The target is Helix-turn-helix type 11 domain-containing protein, from Ligilactobacillus.

Target sequence: MTETINGIPTSKTLSDIFNVVCNSSLDNPVKTKQLILLTGLNERQLRDAINTLRFMYGVPIGAVRGTKKNGYYLINTQDALLETIAPIRSQAREELKLIRKLTTNFNEWKEVQQQ

Starting binder sequence: SLENLLTPDDLAEIKRSIDNYLKILFKNNPDFSEEAKAEAIRRGKIVYRPFVRDYEREQAALAQ

All structures and binding effects described here are inferred by computation, and none has been measured.

## Mutant 1: L25H

What happens when L25H puts histidine into the binder's first helix?

Prediction: The mutant ranks far worse than the starting design, which remains the incumbent. L25 rests against target N76, whereas with histidine the binder cannot be placed reliably. A rigid, polar ring may fit poorly here.

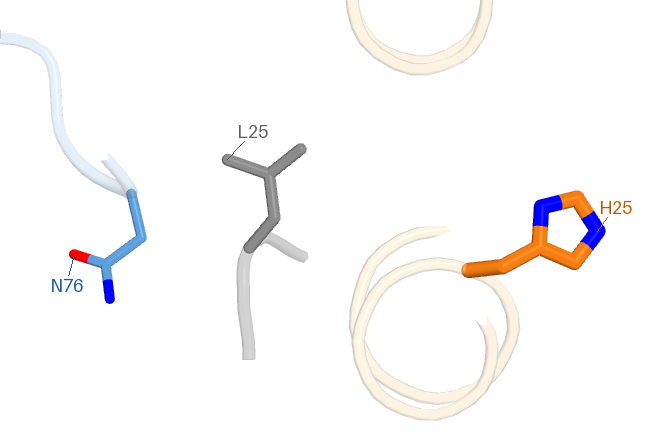
L25H overlaid on the earlier pose, with the old side chain gray, the new one orange and target N76 blue. Here and below, any dashes link polar atoms that lie close in one sampled model; the description keeps to bonds found in a majority of the models.

## Mutant 2: L6K

How does L6K, a new charge in a binder loop, fare?

Prediction: It is predicted to bind worse. L6 touches target S11, and lysine leaves the binding arrangement uncertain, suggesting that this contact prefers a nonpolar side chain.

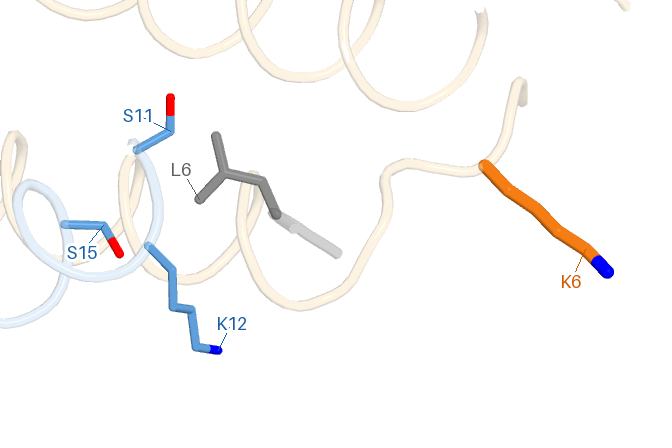
L6K overlaid on the earlier pose, beside target S11, K12 and S15.

## Mutant 3: N4T

Does N4T, in the same loop, make a difference?

Prediction: The ranking is about the same, so the incumbent stays. Threonine keeps asparagine's contacts with target T2 and T10 but loses its hydrogen bond to the T2 backbone, and binder E3 leaves target M1. Neither lost interaction seems essential.

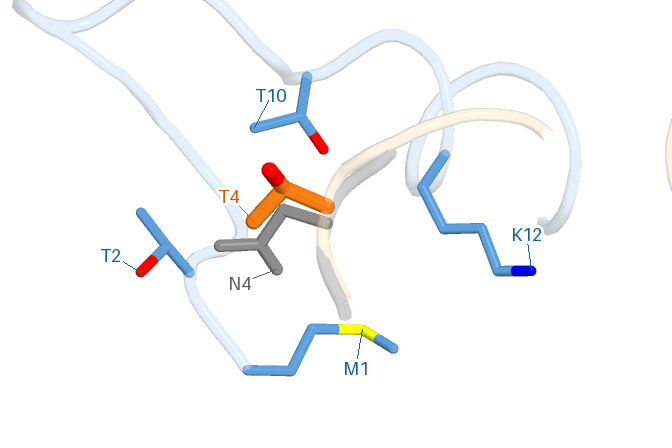
N4T with target M1, T2, T10 and K12.

## Mutant 4: E13K

What follows when E13K reverses a charge on the first helix?

Prediction: The change is predicted to boost binding and enters the incumbent. E13 lies against target N19, which lysine only grazes. Binder E3 loses target M1, and binder D10 nears the like-charged target D16. These contacts do not explain the gain.

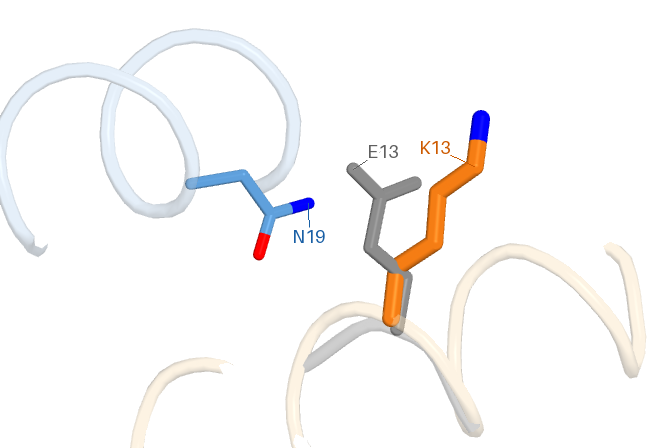
E13K beside target N19.

## Mutant 5: I14H

One residue along, what does I14H do?

Prediction: It is strongly disfavored by the calculation. I14 sits against target S15 and F18, while the histidine mutant has no dependable placement. The greasy ring of F18 probably suits a hydrocarbon neighbor better than a polar one.

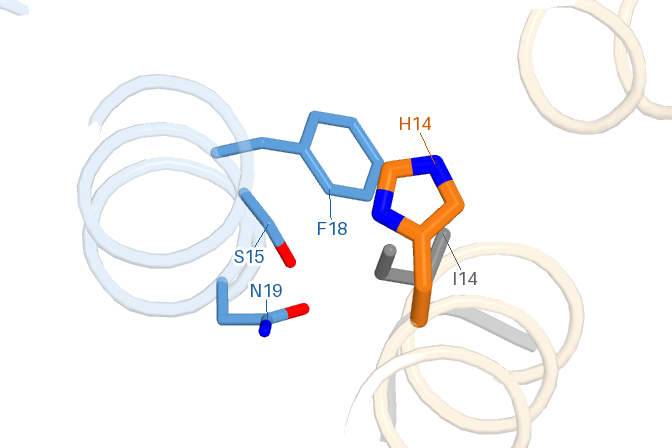
I14H with target S15, F18 and N19.

## Mutant 6: N4S

How does N4S, which shortens a loop side chain, compare with the incumbent?

Prediction: It ranks better and is carried forward with E13K. In the incumbent, N4 touches target T2, and serine does likewise, so the contacts leave the improvement unexplained.

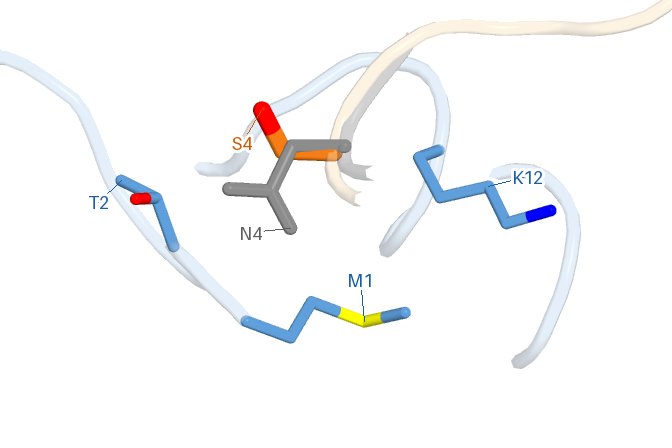
N4S with target M1, T2 and K12.

## Mutant 7: F51I

On the binder's second helix, what comes of swapping hydrophobic residues through F51I?

Prediction: The mutant is predicted to bind far worse. F51 nestles against target L14, S15 and Y57, but with isoleucine no trustworthy complex emerges. Hydrophobicity alone appears insufficient, perhaps because the site needs the ring's reach and flat face.

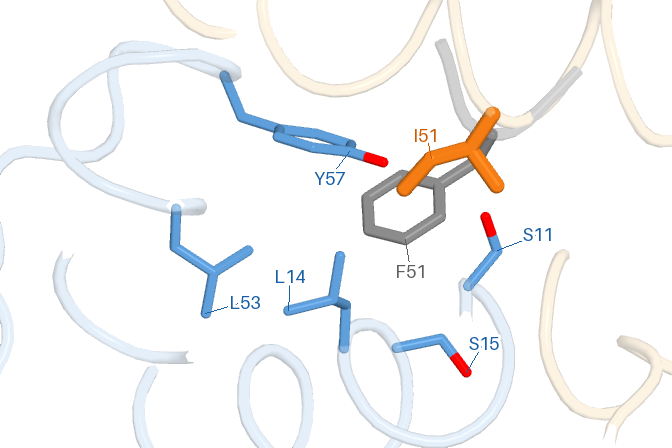
F51I overlaid on the earlier pose, among target L14, S15, L53 and Y57.

## Mutant 8: N28T

Late in the first helix, how does the polar exchange N28T turn out?

Prediction: The predicted effect is strongly negative. N28 hydrogen-bonds to target N76 and touches target T77, while threonine holds no lasting contact. Binder I24 and S17 also lose target N76 and F18, respectively, although binder D54 gains a hydrogen bond to target Y57. Threonine may be too short to reach the target loop, and its branching tends to strain helices.

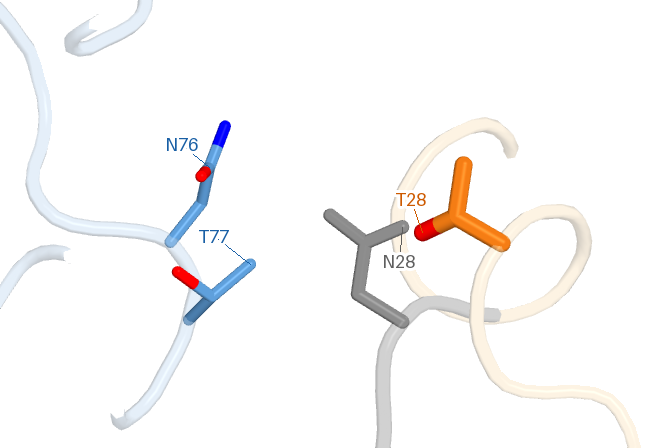
N28T beside target N76 and T77.

## Mutant 9: S4K

What if S4K places a long, charged side chain in the binder loop?

Prediction: The calculation is essentially indifferent, and S4 stays. The contact shifts from target T2 to target K12, and the backbone of binder I14 gains a hydrogen bond to target N19. Position 4 seems to accept quite different polar residues.

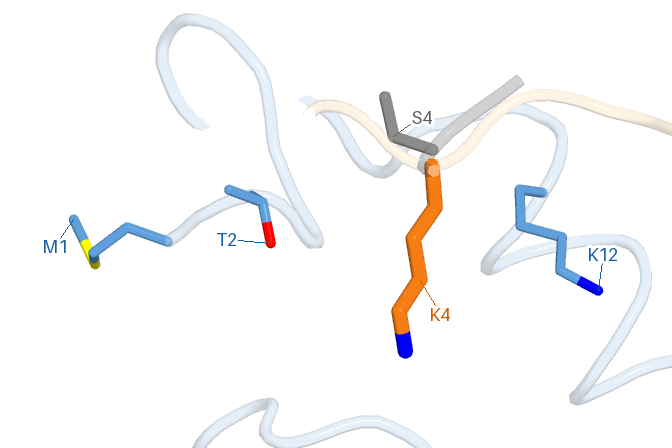
S4K with target M1, T2 and K12.

## Mutant 10: L25K

Lysine is more flexible than histidine, so where does L25K land?

Prediction: It ranks far worse than the incumbent. Leucine's contact with target N76 gives way to an uncertain binding mode. Since a flexible chain also fares badly, polarity looks a likelier problem than rigidity.

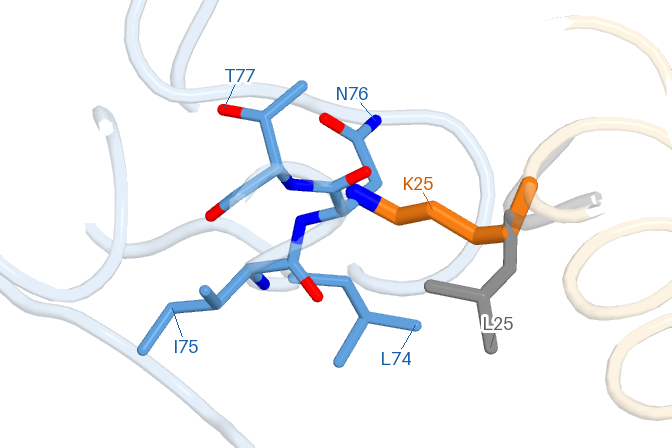
L25K overlaid on the earlier pose, near target L74, I75, N76 and T77.

## Mutant 11: D54L

What is the effect of D54L, which makes an acidic position on the second helix nonpolar?

Prediction: The change is predicted to diminish binding. Leucine still touches target S11 but cannot reproduce aspartate's hydrogen bond to it. Binder S4 shifts from target T2 to T10 and S11, and binder I14 loses target S15. The serine hydroxyl of target S11 plausibly prefers a polar partner here.

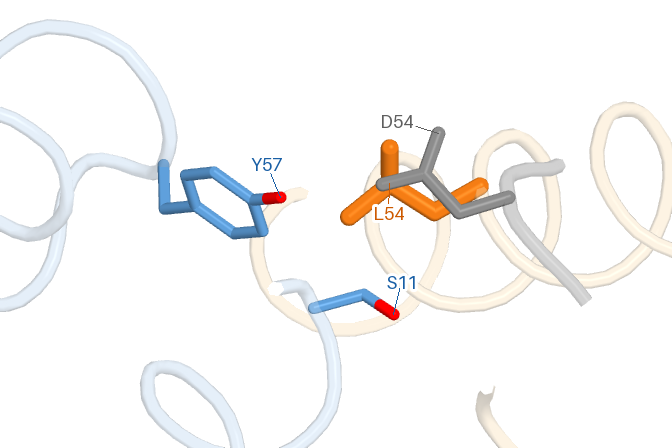
D54L with target S11 and Y57.

## Mutant 12: L25Q

How does L25Q, polar but uncharged, perform?

Prediction: It is predicted to bind far worse. Once glutamine replaces the leucine against target N76, the binder has no convincing placement. Histidine, lysine and glutamine together suggest that nonpolar character matters here, either for the interface or for the binder's own fold.

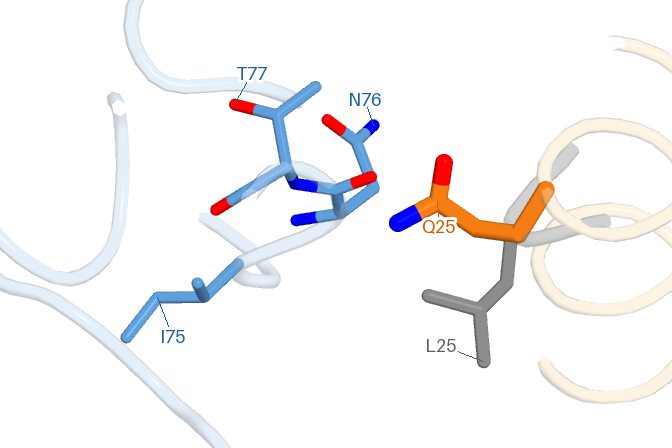
L25Q overlaid on the earlier pose, near target I75, N76 and T77.

## Mutant 13: L6K

What does L6K do now that the incumbent carries E13K+N4S?

Prediction: This time it ranks far worse. L6 still meets target S11, and lysine again leaves the complex poorly defined. A penalty in both backgrounds strengthens the inference that lysine is unsuited to this spot.

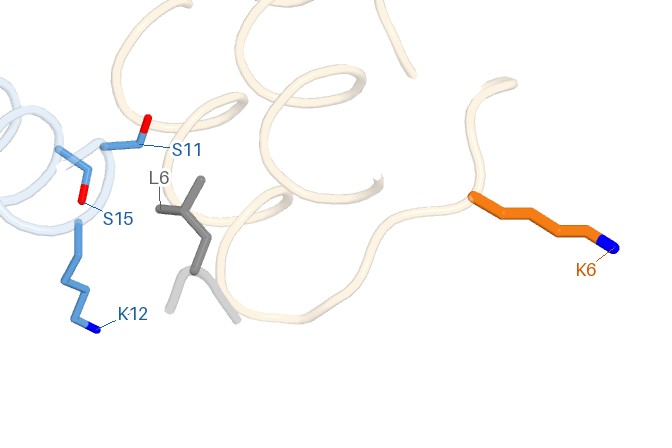
L6K superposed on the earlier pose, with target S11, K12 and S15.

## Mutant 14: P50M

What happens when P50M replaces the proline in the second helix?

Prediction: The mutant is favored by the calculation and becomes the incumbent. Both residues lean on target Y57. Elsewhere, binder F51 gains target F18, binder K13 settles against target N19, and binder D54 hydrogen-bonds to Y57, while binder S17 and Y21 lose target F18 and N76, respectively. Proline cannot donate a backbone hydrogen bond, so methionine may give a more regular helix that seats its neighbors better.

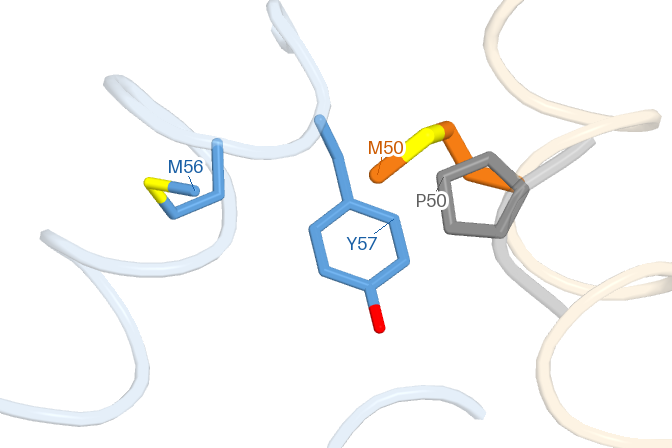
P50M beside target M56 and Y57.

## Mutant 15: F51N

How does the design respond to F51N, an amide in place of a ring?

Prediction: The change is predicted to diminish binding sharply. F51 now spans target L14, S15, F18 and Y57, and with asparagine the binder's position is unresolved. Like isoleucine, it probably cannot fill this largely hydrophobic patch, and it adds polarity too.

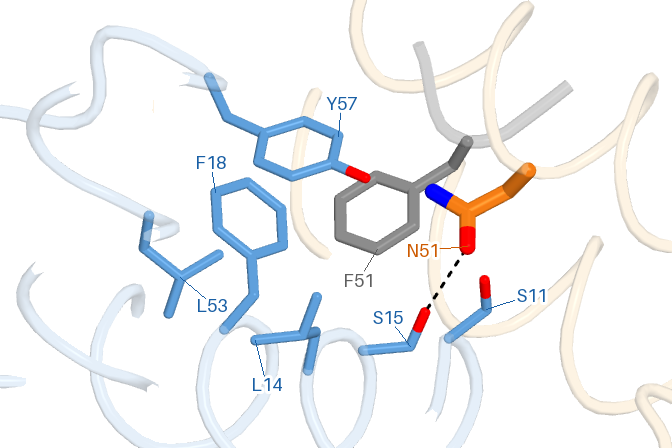
F51N among target L14, S15, F18 and Y57.

## Mutant 16: Y21V

What results when Y21V trades a large aromatic on the first helix for valine?

Prediction: The predicted effect is roughly neutral, and Y21 stays. Tyrosine contacts target L74 and I75 and hydrogen-bonds to the I75 backbone, whereas valine touches target C22 and L74. Target N76 loses its contact with binder I24 and its hydrogen bond with binder N28. Nonpolar contact near L74 may matter more than those bonds.

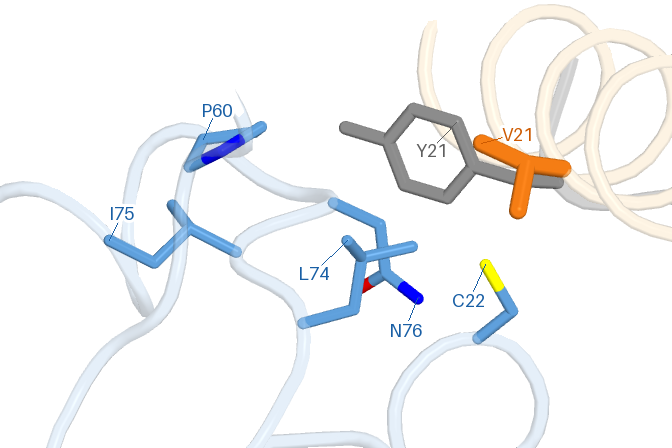
Y21V with target C22, L74, I75 and N76.

## Mutant 17: L6M

Where does L6M, an unbranched nonpolar replacement, rank?

Prediction: It ranks about level with the incumbent, which keeps L6. Methionine preserves leucine's contact with target S11. Set beside the lysine mutants, this suggests that hydrophobic character counts for more than exact shape.

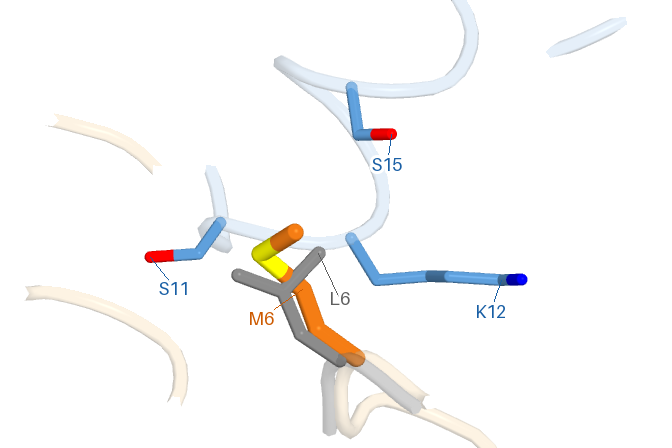
L6M with target S11, K12 and S15.

## Mutant 18: D10Y

What does D10Y bring by exchanging an acid on the first helix for an aromatic?

Prediction: It is predicted to bind worse. D10 forms a salt bridge with target K12, despite lying near the acidic target D16. Tyrosine spreads over target S11, K12 and S15 but gives up the bridge. Binder M50 and F51 gain contacts, yet target S11 loses its contact with binder L6 and its hydrogen bond with binder D54. The added packing apparently fails to repay these losses.

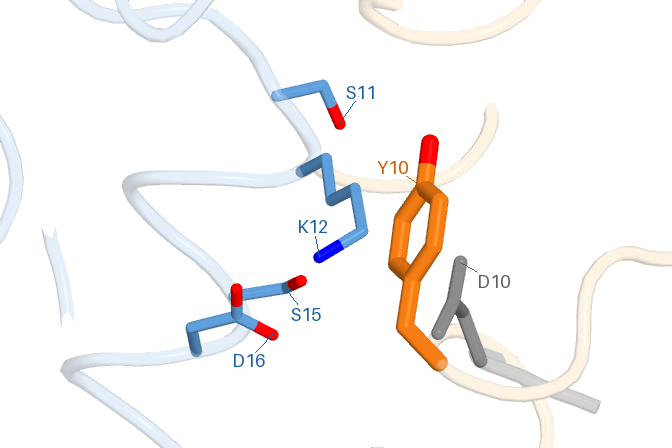
D10Y with target S11, K12, S15 and D16.

## Mutant 19: Y21K

How does Y21K fare at the position where valine was tried?

Prediction: It is heavily disfavored by the calculation. Lysine trades tyrosine's hydrogen bond to target I75 for bonds to the backbone of target C22 and S24, and touches target C22 and L74. The same target N76 interactions vanish as with valine, and binder N28 also loses target T77. That loss, or a charge beside nonpolar L74, may outweigh the new bonds.

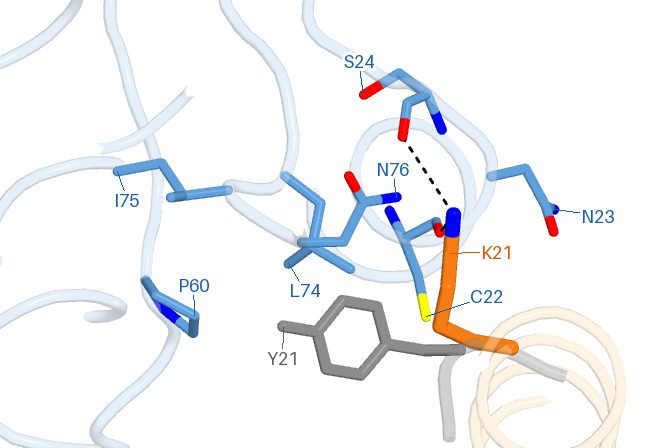
Y21K with target C22, S24, L74, I75 and N76.

## What the target wants

The best design overall is N4S+E13K+P50M, which is predicted to bind far better than the start and has a confidently modelled interface.

Final binder sequence: SLESLLTPDDLAKIKRSIDNYLKILFKNNPDFSEEAKAEAIRRGKIVYRMFVRDYEREQAALAQ

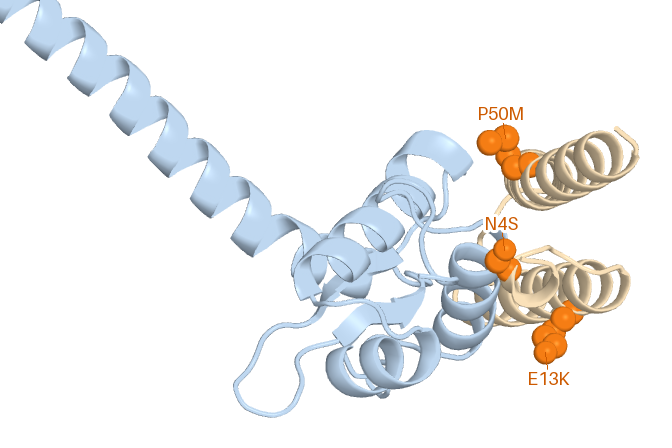
The final complex, with the target pale blue, the binder pale orange and the N4S+E13K+P50M side chains as orange spheres.

The predictions favor a hydrophobic center, with binder F51 against target L14, F18 and Y57, and binder I14 beside F18. They also favor nonpolar residues further out on the binder: leucine at 25, leucine or methionine at 6, and the ring of tyrosine or a valine at 21. The preferred polar partners are binder D10 for target K12, binder D54 for target S11 and Y57, and binder N28 for the target loop at N76 and T77.

The predicted gains come from methionine at binder position 50, lysine at 13 and serine at 4, where lysine does about as well, though the contacts do not explain the gains at 13 and 4. The calculations argue against polar or charged replacements at 6, 14 and 25, lysine at 21, smaller residues at 51, threonine at 28, and exchanging the acids at 10 and 54 for greasier side chains.